The target is a HeH/LEM domain-containing protein from Bacillales.

Target sequence: MPFNVVLAKNAKVNGKRYKSGQTAENVSDELFEELEERGLVTSHEAVENNDDKLPDYKKITADQIKEQLAKLEIDFEGVADKKDLYALLEEALKKEGE

Starting antibody Fv, with heavy (HC) and light (LC) chains each numbered sequentially: VH: EVQLVESGGGVVQPGRSLRLSCAASGFTLDFNSMHWVRQAPGRGLEWVAVILVAIDSTHYVDSVKGRFTISRDNSKNTLYLQMNSLRAEDTAVYFCASFSRRGGKASAYWGQGTLVTVSS VL: DIQMTQSPSSLSASVGDRVTITCRASQSIDSSLNWYQQKPGKAPNLLIFAASNLQSGVPSRFSGSGSGTEFTLTISSLQPEDFAAYYCLQTYDSIQTFGQGTRLEIK

Backbone model:
């Protein structure tokens, strides 16, 4: 799970230079541990990625899509086609992120 | 107040076309399904077509596939049914309806219907 | 398409009677079934959704039951205003299907 990291000192993170107090976004777990070890982290915040919530079409079942739509309170009655259910879930997740 | 108002019905000869309209007011169409349902005189209800508003997905009863097209115009908040190659068996009152089910509640709104007569 | 067979086609009953109307699906539709009432010259009115849930504003004498392939609408004590046609609608499939209807006449 990546992190947004507020830097304690001037540092180069993912090839970009940051000054003390600036936020380096989307820092990997491995890099975050290195930055912590070097005393470069003032604070951090885990980044939740909405892409992690939209499963691969081939790996999710129609019933699993319906379960997610129900949690989002989206009507799926009369939507039997998995393609339509998946499109509906994708649209619902886009509206959630707005 | 939610309202659905159908228009565009009339008397036409077989093989001709009609376009029905359903003007909607008083609600948001985000994830609603919009339907056409018809009823021939003295007969039962027949489901005709649906559009899933969020994704513009459409489905039709077999007897109208290739002849009828359901669509909508977001700027006018209006549902349409284009009916081509009309047949005598298409004679009916046509209702538009909006259905949704959210949070364990259902909403179902219906228009008053518009009569289509295909004289044979 | 999923076929819905509704019975009886017509029914006469007295005020106060318990009335039962049945709908059978040609395949399992889980609980994806609605019941509608229609009075002459009017649009249908939703009574029951998802097999057993009473729509807001519908009198408590109406109830629905069933799942899978067999569904029942019950009116526990028939009132004069219940003279109407009744329809089930399966909402399981993208192509939806009404039963043929039951005409309820008050003796």
């Amino acid at each position: 799970m990546p992190f947004n990291v507020v830097l304690a000192k001037n540092a180069k993170v993912n090839g970009k230079r940051y000054k003390s107090g600036q936020t380096a976004e989307n820092v990997s777990d491995e890099l975050f541990e290195e930055l912590e070890e070097r005393g470069l982290v003032t604070s951090h915040e885990a980044v939740e990625n909405n892409d992690d919530k939209l499963p691969d079409y081939k790996k999710i079942t129609a019933d699993q899509i319906k379960e997610q739509l129900a949690k989002l309170e989206i009507d799926f009655e009369g939507v039997a086609d998995k393609k339509d259910l998946y499109a509906l879930l994708e649209e619902a997740l886009k509206k959630e992120g707005e | 107040e939610v309202q659905l108002v159908e228009s565009g019905g009339g008397v036409v000869q077989p093989g001709r076309s009609l376009r029905l309209s359903c003007a909607a007011s008083g609600f948001t169409l985000d994830f609603n399904s919009m339907h056409w349902v018809r009823q021939a005189p003295g007969r039962g209800l027949e489901w005709v077509a649906v559009i899933l508003v969020a994704i513009d997905s459409t489905h039709y009863v077999d007897s109208v596939k290739g002849r009828f097209t359901i669509s909508r115009d977001n700027s006018k908040n209006t549902l349409y049914l284009q009916m081509n190659s009309l047949r005598a068996e298409d004679t009916a009152v046509y209702f538009c309806a909006s259905f949704s089910r959210r949070g364990g509640k259902a909403s179902a709104y219906w228009g008053q219907g518009t009569l289509v007569t295909v004289s044979s | 398409d999923i076929q819905m067979t509704q019975s009886p086609s017509s029914l006469s009953a007295s005020v106060g009677d318990r009335v039962t109307i049945t709908c059978r699906a040609s395949q399992s539709i889980d609980s994806s079934l609605n019941w509608y009432q229609q009075k002459p010259g009017k649009a249908p009115n939703l009574l029951i959704f998802a097999a057993s849930n009473l729509q807001s504003g519908v009198p408590s004498r109406f109830s629905g039951s069933g799942s899978g392939t067999e569904f029942t609408l019950t009116i526990s004590s028939l009132q004069p205003e219940d003279f109407a046609a009744y329809y089930c609608l399966q909402t399981y499939d993208s192509i939806q299907t009404f039963g043929q209807g039951t005409r309820l006449e008050i003796k």

All structures and binding effects described here are computed, not measured.

## Variant 1

Next to the starting design, which is the first reference, the HC F31->Y, S57->N variant is predicted to bind worse. The substitutions add a hydroxyl to a CDR-H1 ring and an amide to CDR-H2. Neither design docks reliably, so contacts cannot explain the difference.

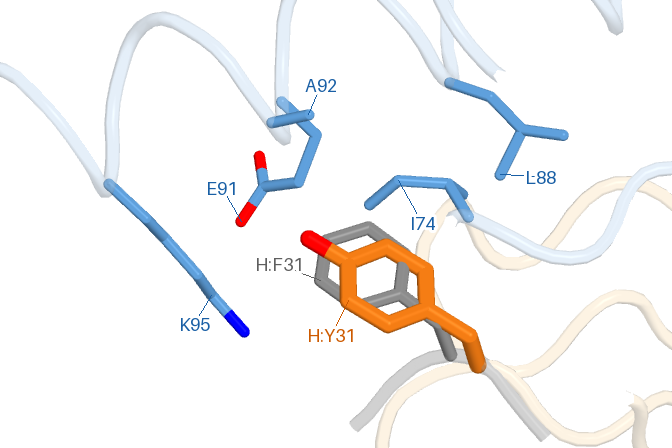
HC F31->Y with target I74, L88, E91, A92 and K95, showing the old side chain in gray, the new in orange and target residues in blue. Throughout, dashed lines are the polar contacts of just the one model drawn; a bond that most other predictions lack is treated as absent in the text.

## Variant 2

The HC I55->Q, R101->Y form is expected to grip the target less tightly. CDR-H2 trades a hydrophobic side chain for a polar one, and CDR-H3 trades a positive charge for a ring. The binding mode remains undefined.

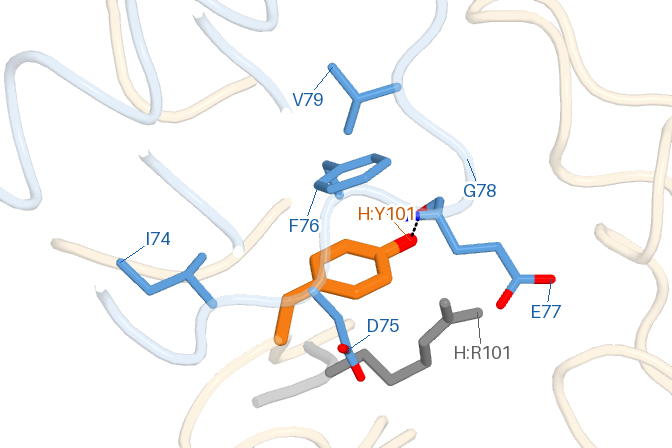
HC R101->Y with target residues I74 to V79, the old binder overlaid on the new pose.

## Variant 3

Here HC A54->K with I55->R lowers predicted binding. Two long, positive side chains replace nonpolar ones in CDR-H2. Although the target is rich in acidic residues, the added charge yields no dependable pose.

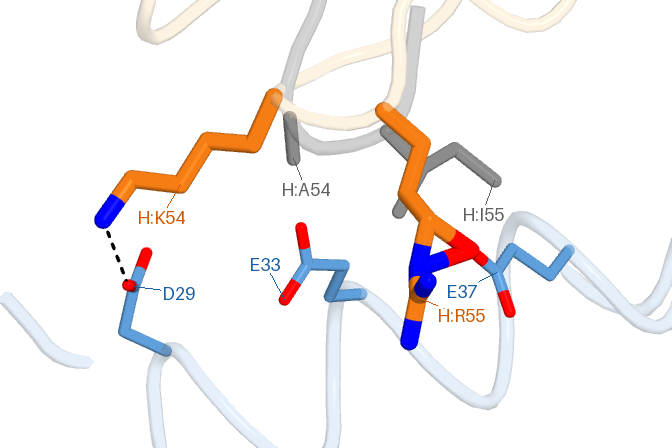
HC A54->K and I55->R with target D29, E33 and E37, the old binder overlaid on the new pose.

## Variant 4

The HC L52->Y, I55->L mutant is classed as reducing predicted affinity. CDR-H2 gains an aromatic ring and a differently branched aliphatic side chain. Docking is still too uncertain to suggest a cause, and the starting design remains the reference.

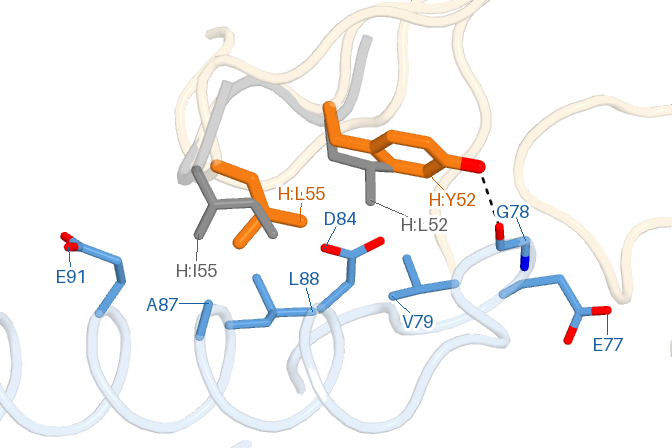
HC L52->Y and I55->L with target E77, G78, V79, D84, A87, L88 and E91.

## Variant 5

Next to the reference, the HC F99->K, R101->L variant is predicted to bind far better. A defined pose emerges. In CDR-H3, K99 forms salt bridges with target loop residues D75 and E77, while L101 makes a main-chain hydrogen bond with D75 and rests against the target helix at L88.

The pair plausibly puts positive charge where the target is acidic and a nonpolar group where it is hydrophobic, though their separate contributions are unknown. This variant becomes the reference.

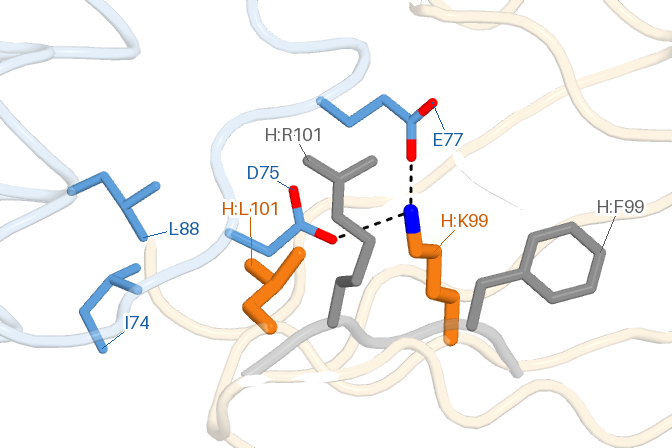
HC F99->K and R101->L with target I74, D75, E77 and L88, the old binder overlaid on the new pose.

## Variant 6

The HC S57->E, G103->Y form is expected to grip far less tightly, and it has no reliable pose. In the reference, S57 hydrogen-bonds to target D84, and G103 pairs its backbone with that of target E73. Glutamate may repel D84, and tyrosine may crowd the backbone pairing.

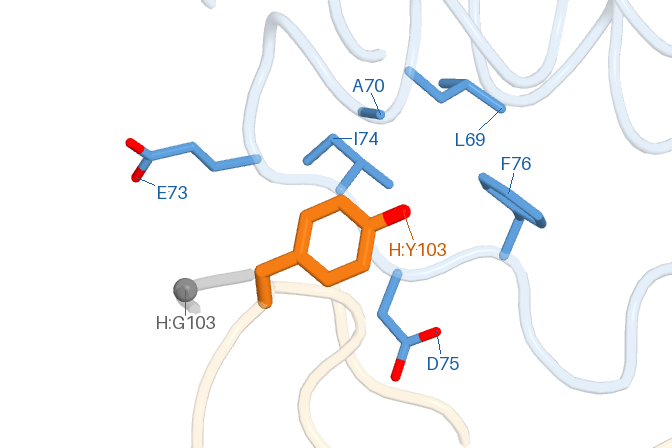
HC G103->Y with target L69, A70, E73, I74, D75 and F76.

## Variant 7

Here HC F31->I with G103->S lowers predicted binding. The F31 ring lies against target I74, L88, E91 and A92, whereas isoleucine only grazes I74, L88 and K95. S103 keeps the backbone bond to target E73 and adds packing there, so poorer coverage of the largely nonpolar patch is the likelier cause.

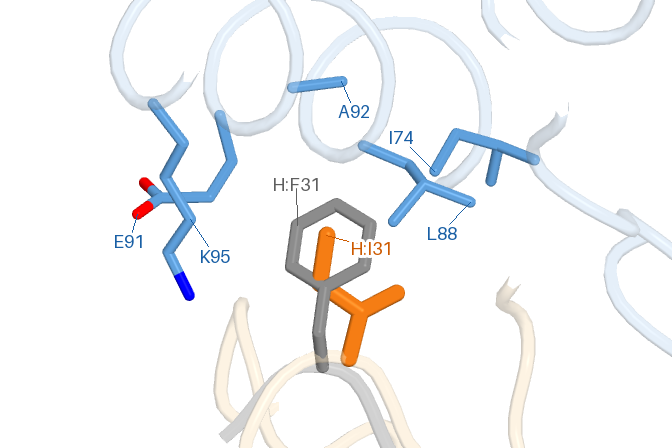
HC F31->I with target I74, L88, E91, A92 and K95.

## Variant 8

The HC I55->L, H59->Y mutant is classed as strongly reducing predicted affinity. In the reference CDR-H2, I55 sits against target D84 and A87, and H59 hydrogen-bonds to D84. The variant no longer docks convincingly. Altered branching may spoil the fit against the helix, or the longer tyrosine may misplace the hydrogen-bonding group.

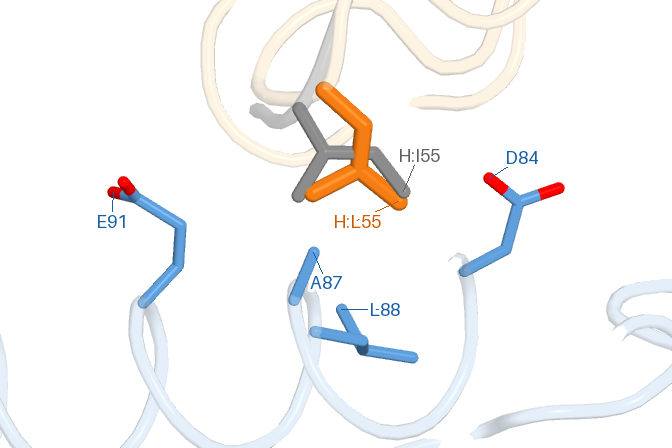
HC I55->L with target D84, A87, L88 and E91.

## Variant 9

Next to the reference, the LC T91->L, Y92->W variant is predicted to bind about equally well. In CDR-L3, L91 keeps the backbone bond to target G78 but loses threonine's hydrogen bond and packing with E77. LC S32 now bonds to E77, which may compensate. Either ring at position 92 merely brushes the target, and HC F31 loses contact with target L88. The substitutions are not kept.

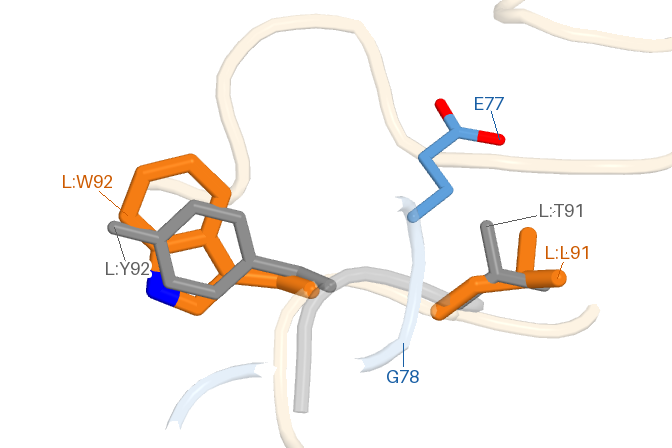
LC T91->L and Y92->W with target E77 and G78.

## Variant 10

The HC F31->H, G103->R form is expected to grip less tightly. H31 contacts and hydrogen-bonds to target K95 but gives up the patch that phenylalanine covers. R103 retains the backbone bond to target E73 and packs against that residue. Target L88 loses contact with HC L101 and gains it with HC I55. As in variant 7, leaving the nonpolar patch seems costly, apparently more than a new polar bond repays.

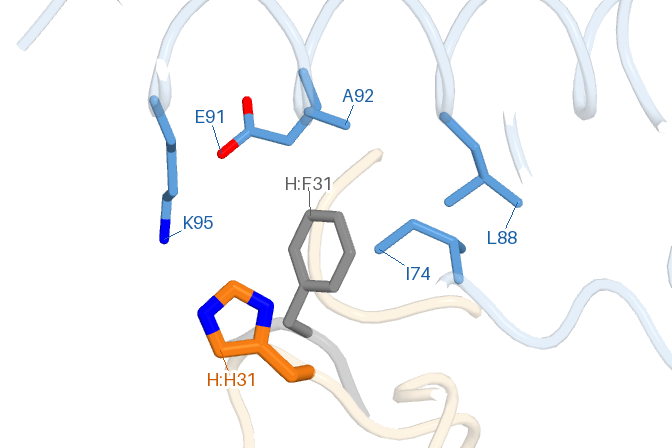
HC F31->H with target I74, L88, E91, A92 and K95.

## Variant 11

Here HC S33->Q with G104->N raises predicted binding. In CDR-H1, S33 makes no persistent contact, whereas the longer glutamine hydrogen-bonds to the backbone of target E77. HC K99 also packs against E77, while HC F31 loses contact with target L88 and E91.

A firmer hold on the acidic loop may explain the gain. Position 104 makes no lasting contact in either design, but an indirect effect on CDR-H3 is possible. Both substitutions enter the reference.

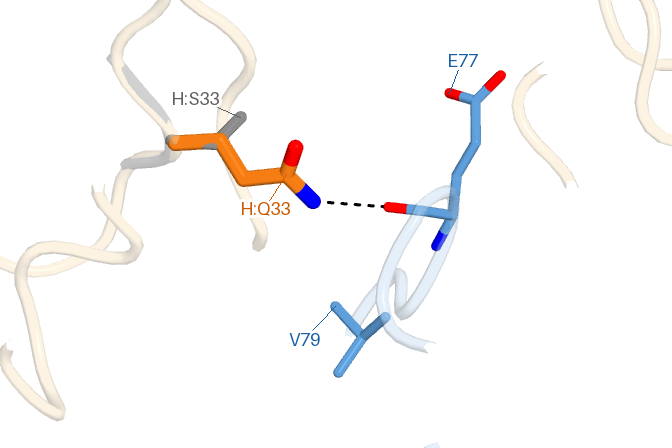
HC S33->Q with target E77 and V79.

## Variant 12

The HC I55->A, LC N34->G mutant is classed as strongly reducing predicted affinity, and its pose is undefined. Alanine is probably too short to replace I55 against target D84, A87 and L88. Glycine removes the CDR-L1 amide that hydrogen-bonds to target E77, so both the helix and the loop stand to lose a partner.

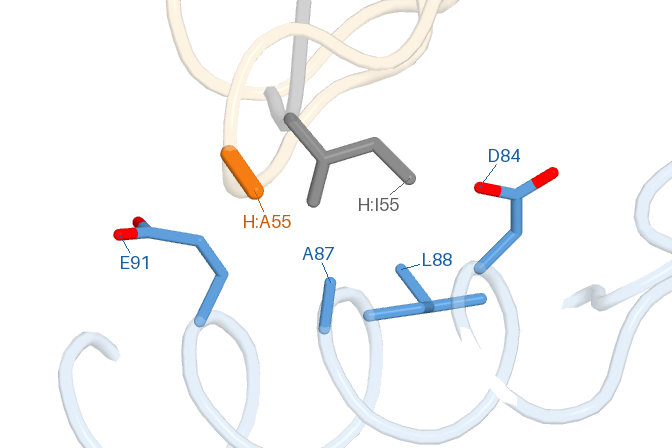
HC I55->A with target D84, A87, L88 and E91.

## Variant 13

Next to the reference, the HC I55->L, LC N34->Y variant is predicted to bind far worse, again without a credible pose. Leucine preserves hydrophobicity but changes the shape facing the target helix. Tyrosine may be too bulky to reproduce the N34 bond to target E77. Either could be responsible.

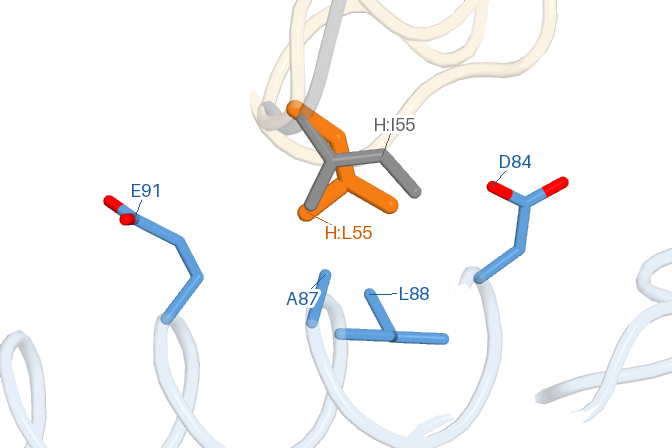
HC I55->L with target D84, A87, L88 and E91.

## Variant 14

The HC L52->Y, LC N34->I form is expected to grip far less tightly. The pose shifts. Y52 keeps leucine's contact with target V79, loses that with D84, and hydrogen-bonds to the backbone of E77 and G78. I34 cannot replace asparagine's bond to E77.

HC F31 gains packing with target L88, E91 and K95, but HC H59 loses its bond to D84, and HC K99 loses its D75 salt bridge and E77 packing. The new contacts appear not to offset the lost grip on these acids.

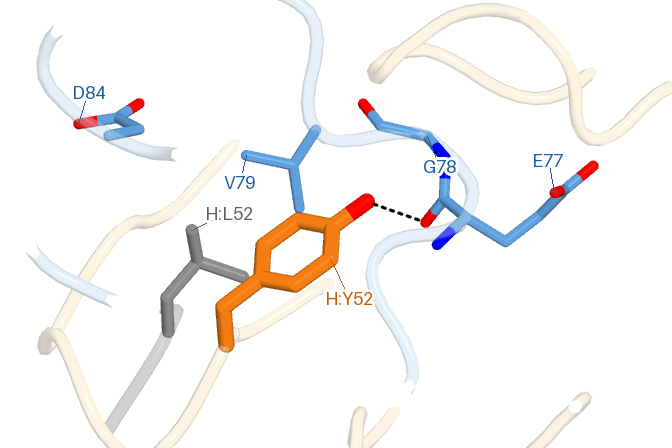
HC L52->Y with target E77, G78, V79 and D84.

## Variant 15

Here HC K99->R with LC D93->F lowers predicted binding. Arginine keeps the salt bridge to target D75 and still touches E77, but no longer forms a salt bridge with it. LC position 93 is peripheral as either residue. This suggests that the shape of the positive group at HC 99 matters as well as its charge.

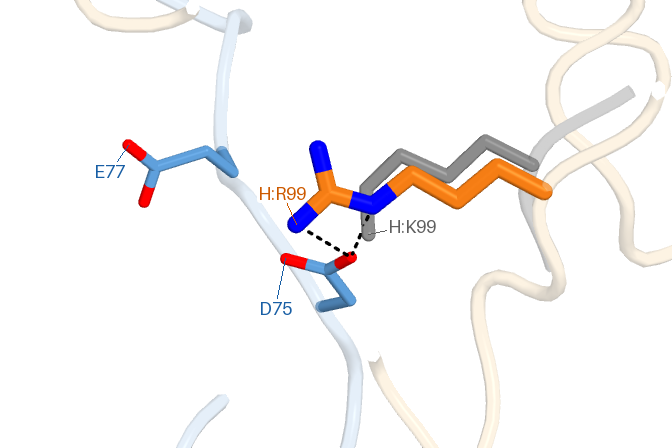
HC K99->R with target D75 and E77.

## Variant 16

The HC I55->Y, H59->N mutant is classed as strongly reducing predicted affinity. No trustworthy pose remains. Tyrosine may overfill the space I55 occupies against target D84, A87 and L88, while the shorter asparagine may miss the bond H59 makes to D84.

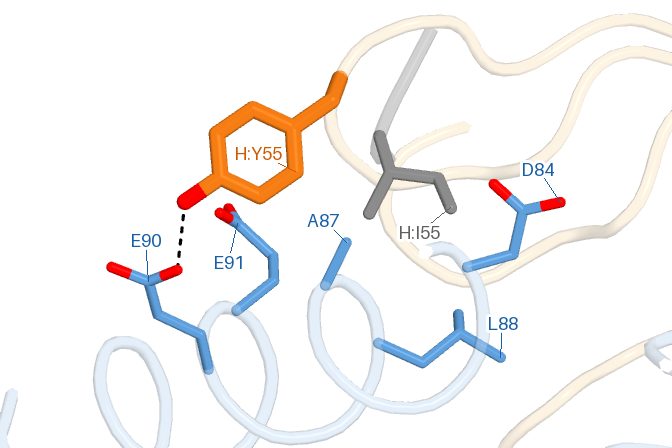
HC I55->Y with target D84, A87, L88, E90 and E91.

## Variant 17

Next to the reference, the HC A54->P, A108->P variant is predicted to bind better. In CDR-H2, A54 only skims target E91, whereas the proline ring sits against it. HC F31 also regains contact with E91. Position 108 makes no stable contact before or after.

Closer packing on the helix, and perhaps stiffer loops, may outweigh two drawbacks: HC K99 loses its packing with target E77, and HC R102 approaches the like-charged target K95. Both prolines are kept.

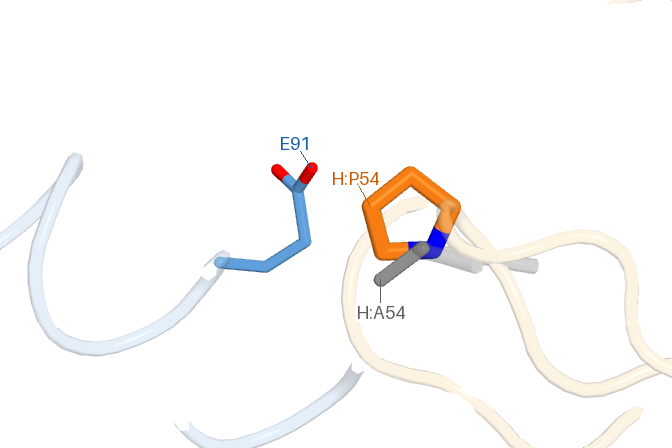
HC A54->P with target E91.

## Final design and target preferences

Variant 17 is the best design overall, carrying HC S33->Q, A54->P, F99->K, R101->L, G104->N and A108->P. It is predicted to bind far better than the starting design, with moderate confidence in its interface.

Final sequence: VH: EVQLVESGGGVVQPGRSLRLSCAASGFTLDFNQMHWVRQAPGRGLEWVAVILVPIDSTHYVDSVKGRFTISRDNSKNTLYLQMNSLRAEDTAVYFCASKSLRGNKASPYWGQGTLVTVSS VL: DIQMTQSPSSLSASVGDRVTITCRASQSIDSSLNWYQQKPGKAPNLLIFAASNLQSGVPSRFSGSGSGTEFTLTISSLQPEDFAAYYCLQTYDSIQTFGQGTRLEIK

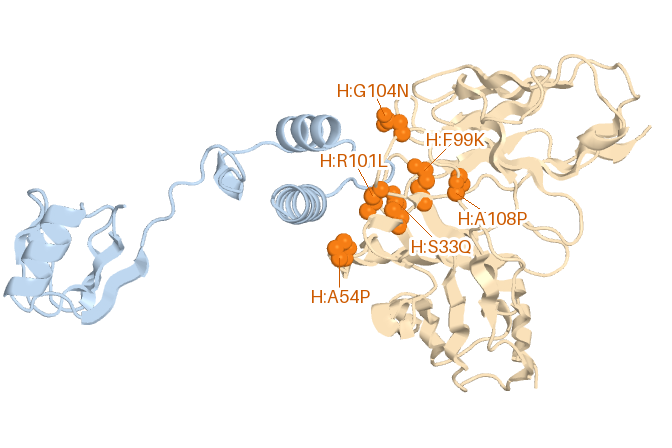
The whole final complex, with the target in pale blue, the binder in pale orange and side chains differing from the start as orange spheres.

The predictions favor a binder that holds the target's acidic loop and adjoining helix together, although paired substitutions leave each position's role an inference. At the loop, they favor lysine at HC 99 to bridge target D75 and E77, with hydrogen bonds to E77 from HC Q33 and LC N34. LC T91 also bonds to E77 but appears replaceable. Backbone bonds from HC L101, HC G103 and LC T91 to target D75, E73 and G78, respectively, complete this hold.

Along the helix and nearby nonpolar residues, they favor closely fitting hydrophobic side chains: HC F31 against target I74, E91 and A92, HC L52 against V79 and D84, HC P54 against E91, HC I55 against A87 and L88, and HC L101 against L88. Target D84 is suited by compact hydrogen-bond donors, HC S57 and H59.

The predictions disfavor variants that replace HC F31, HC I55 or LC N34, exchange HC K99 for arginine, or put an acid or a bulky ring in place of the partners of target D84.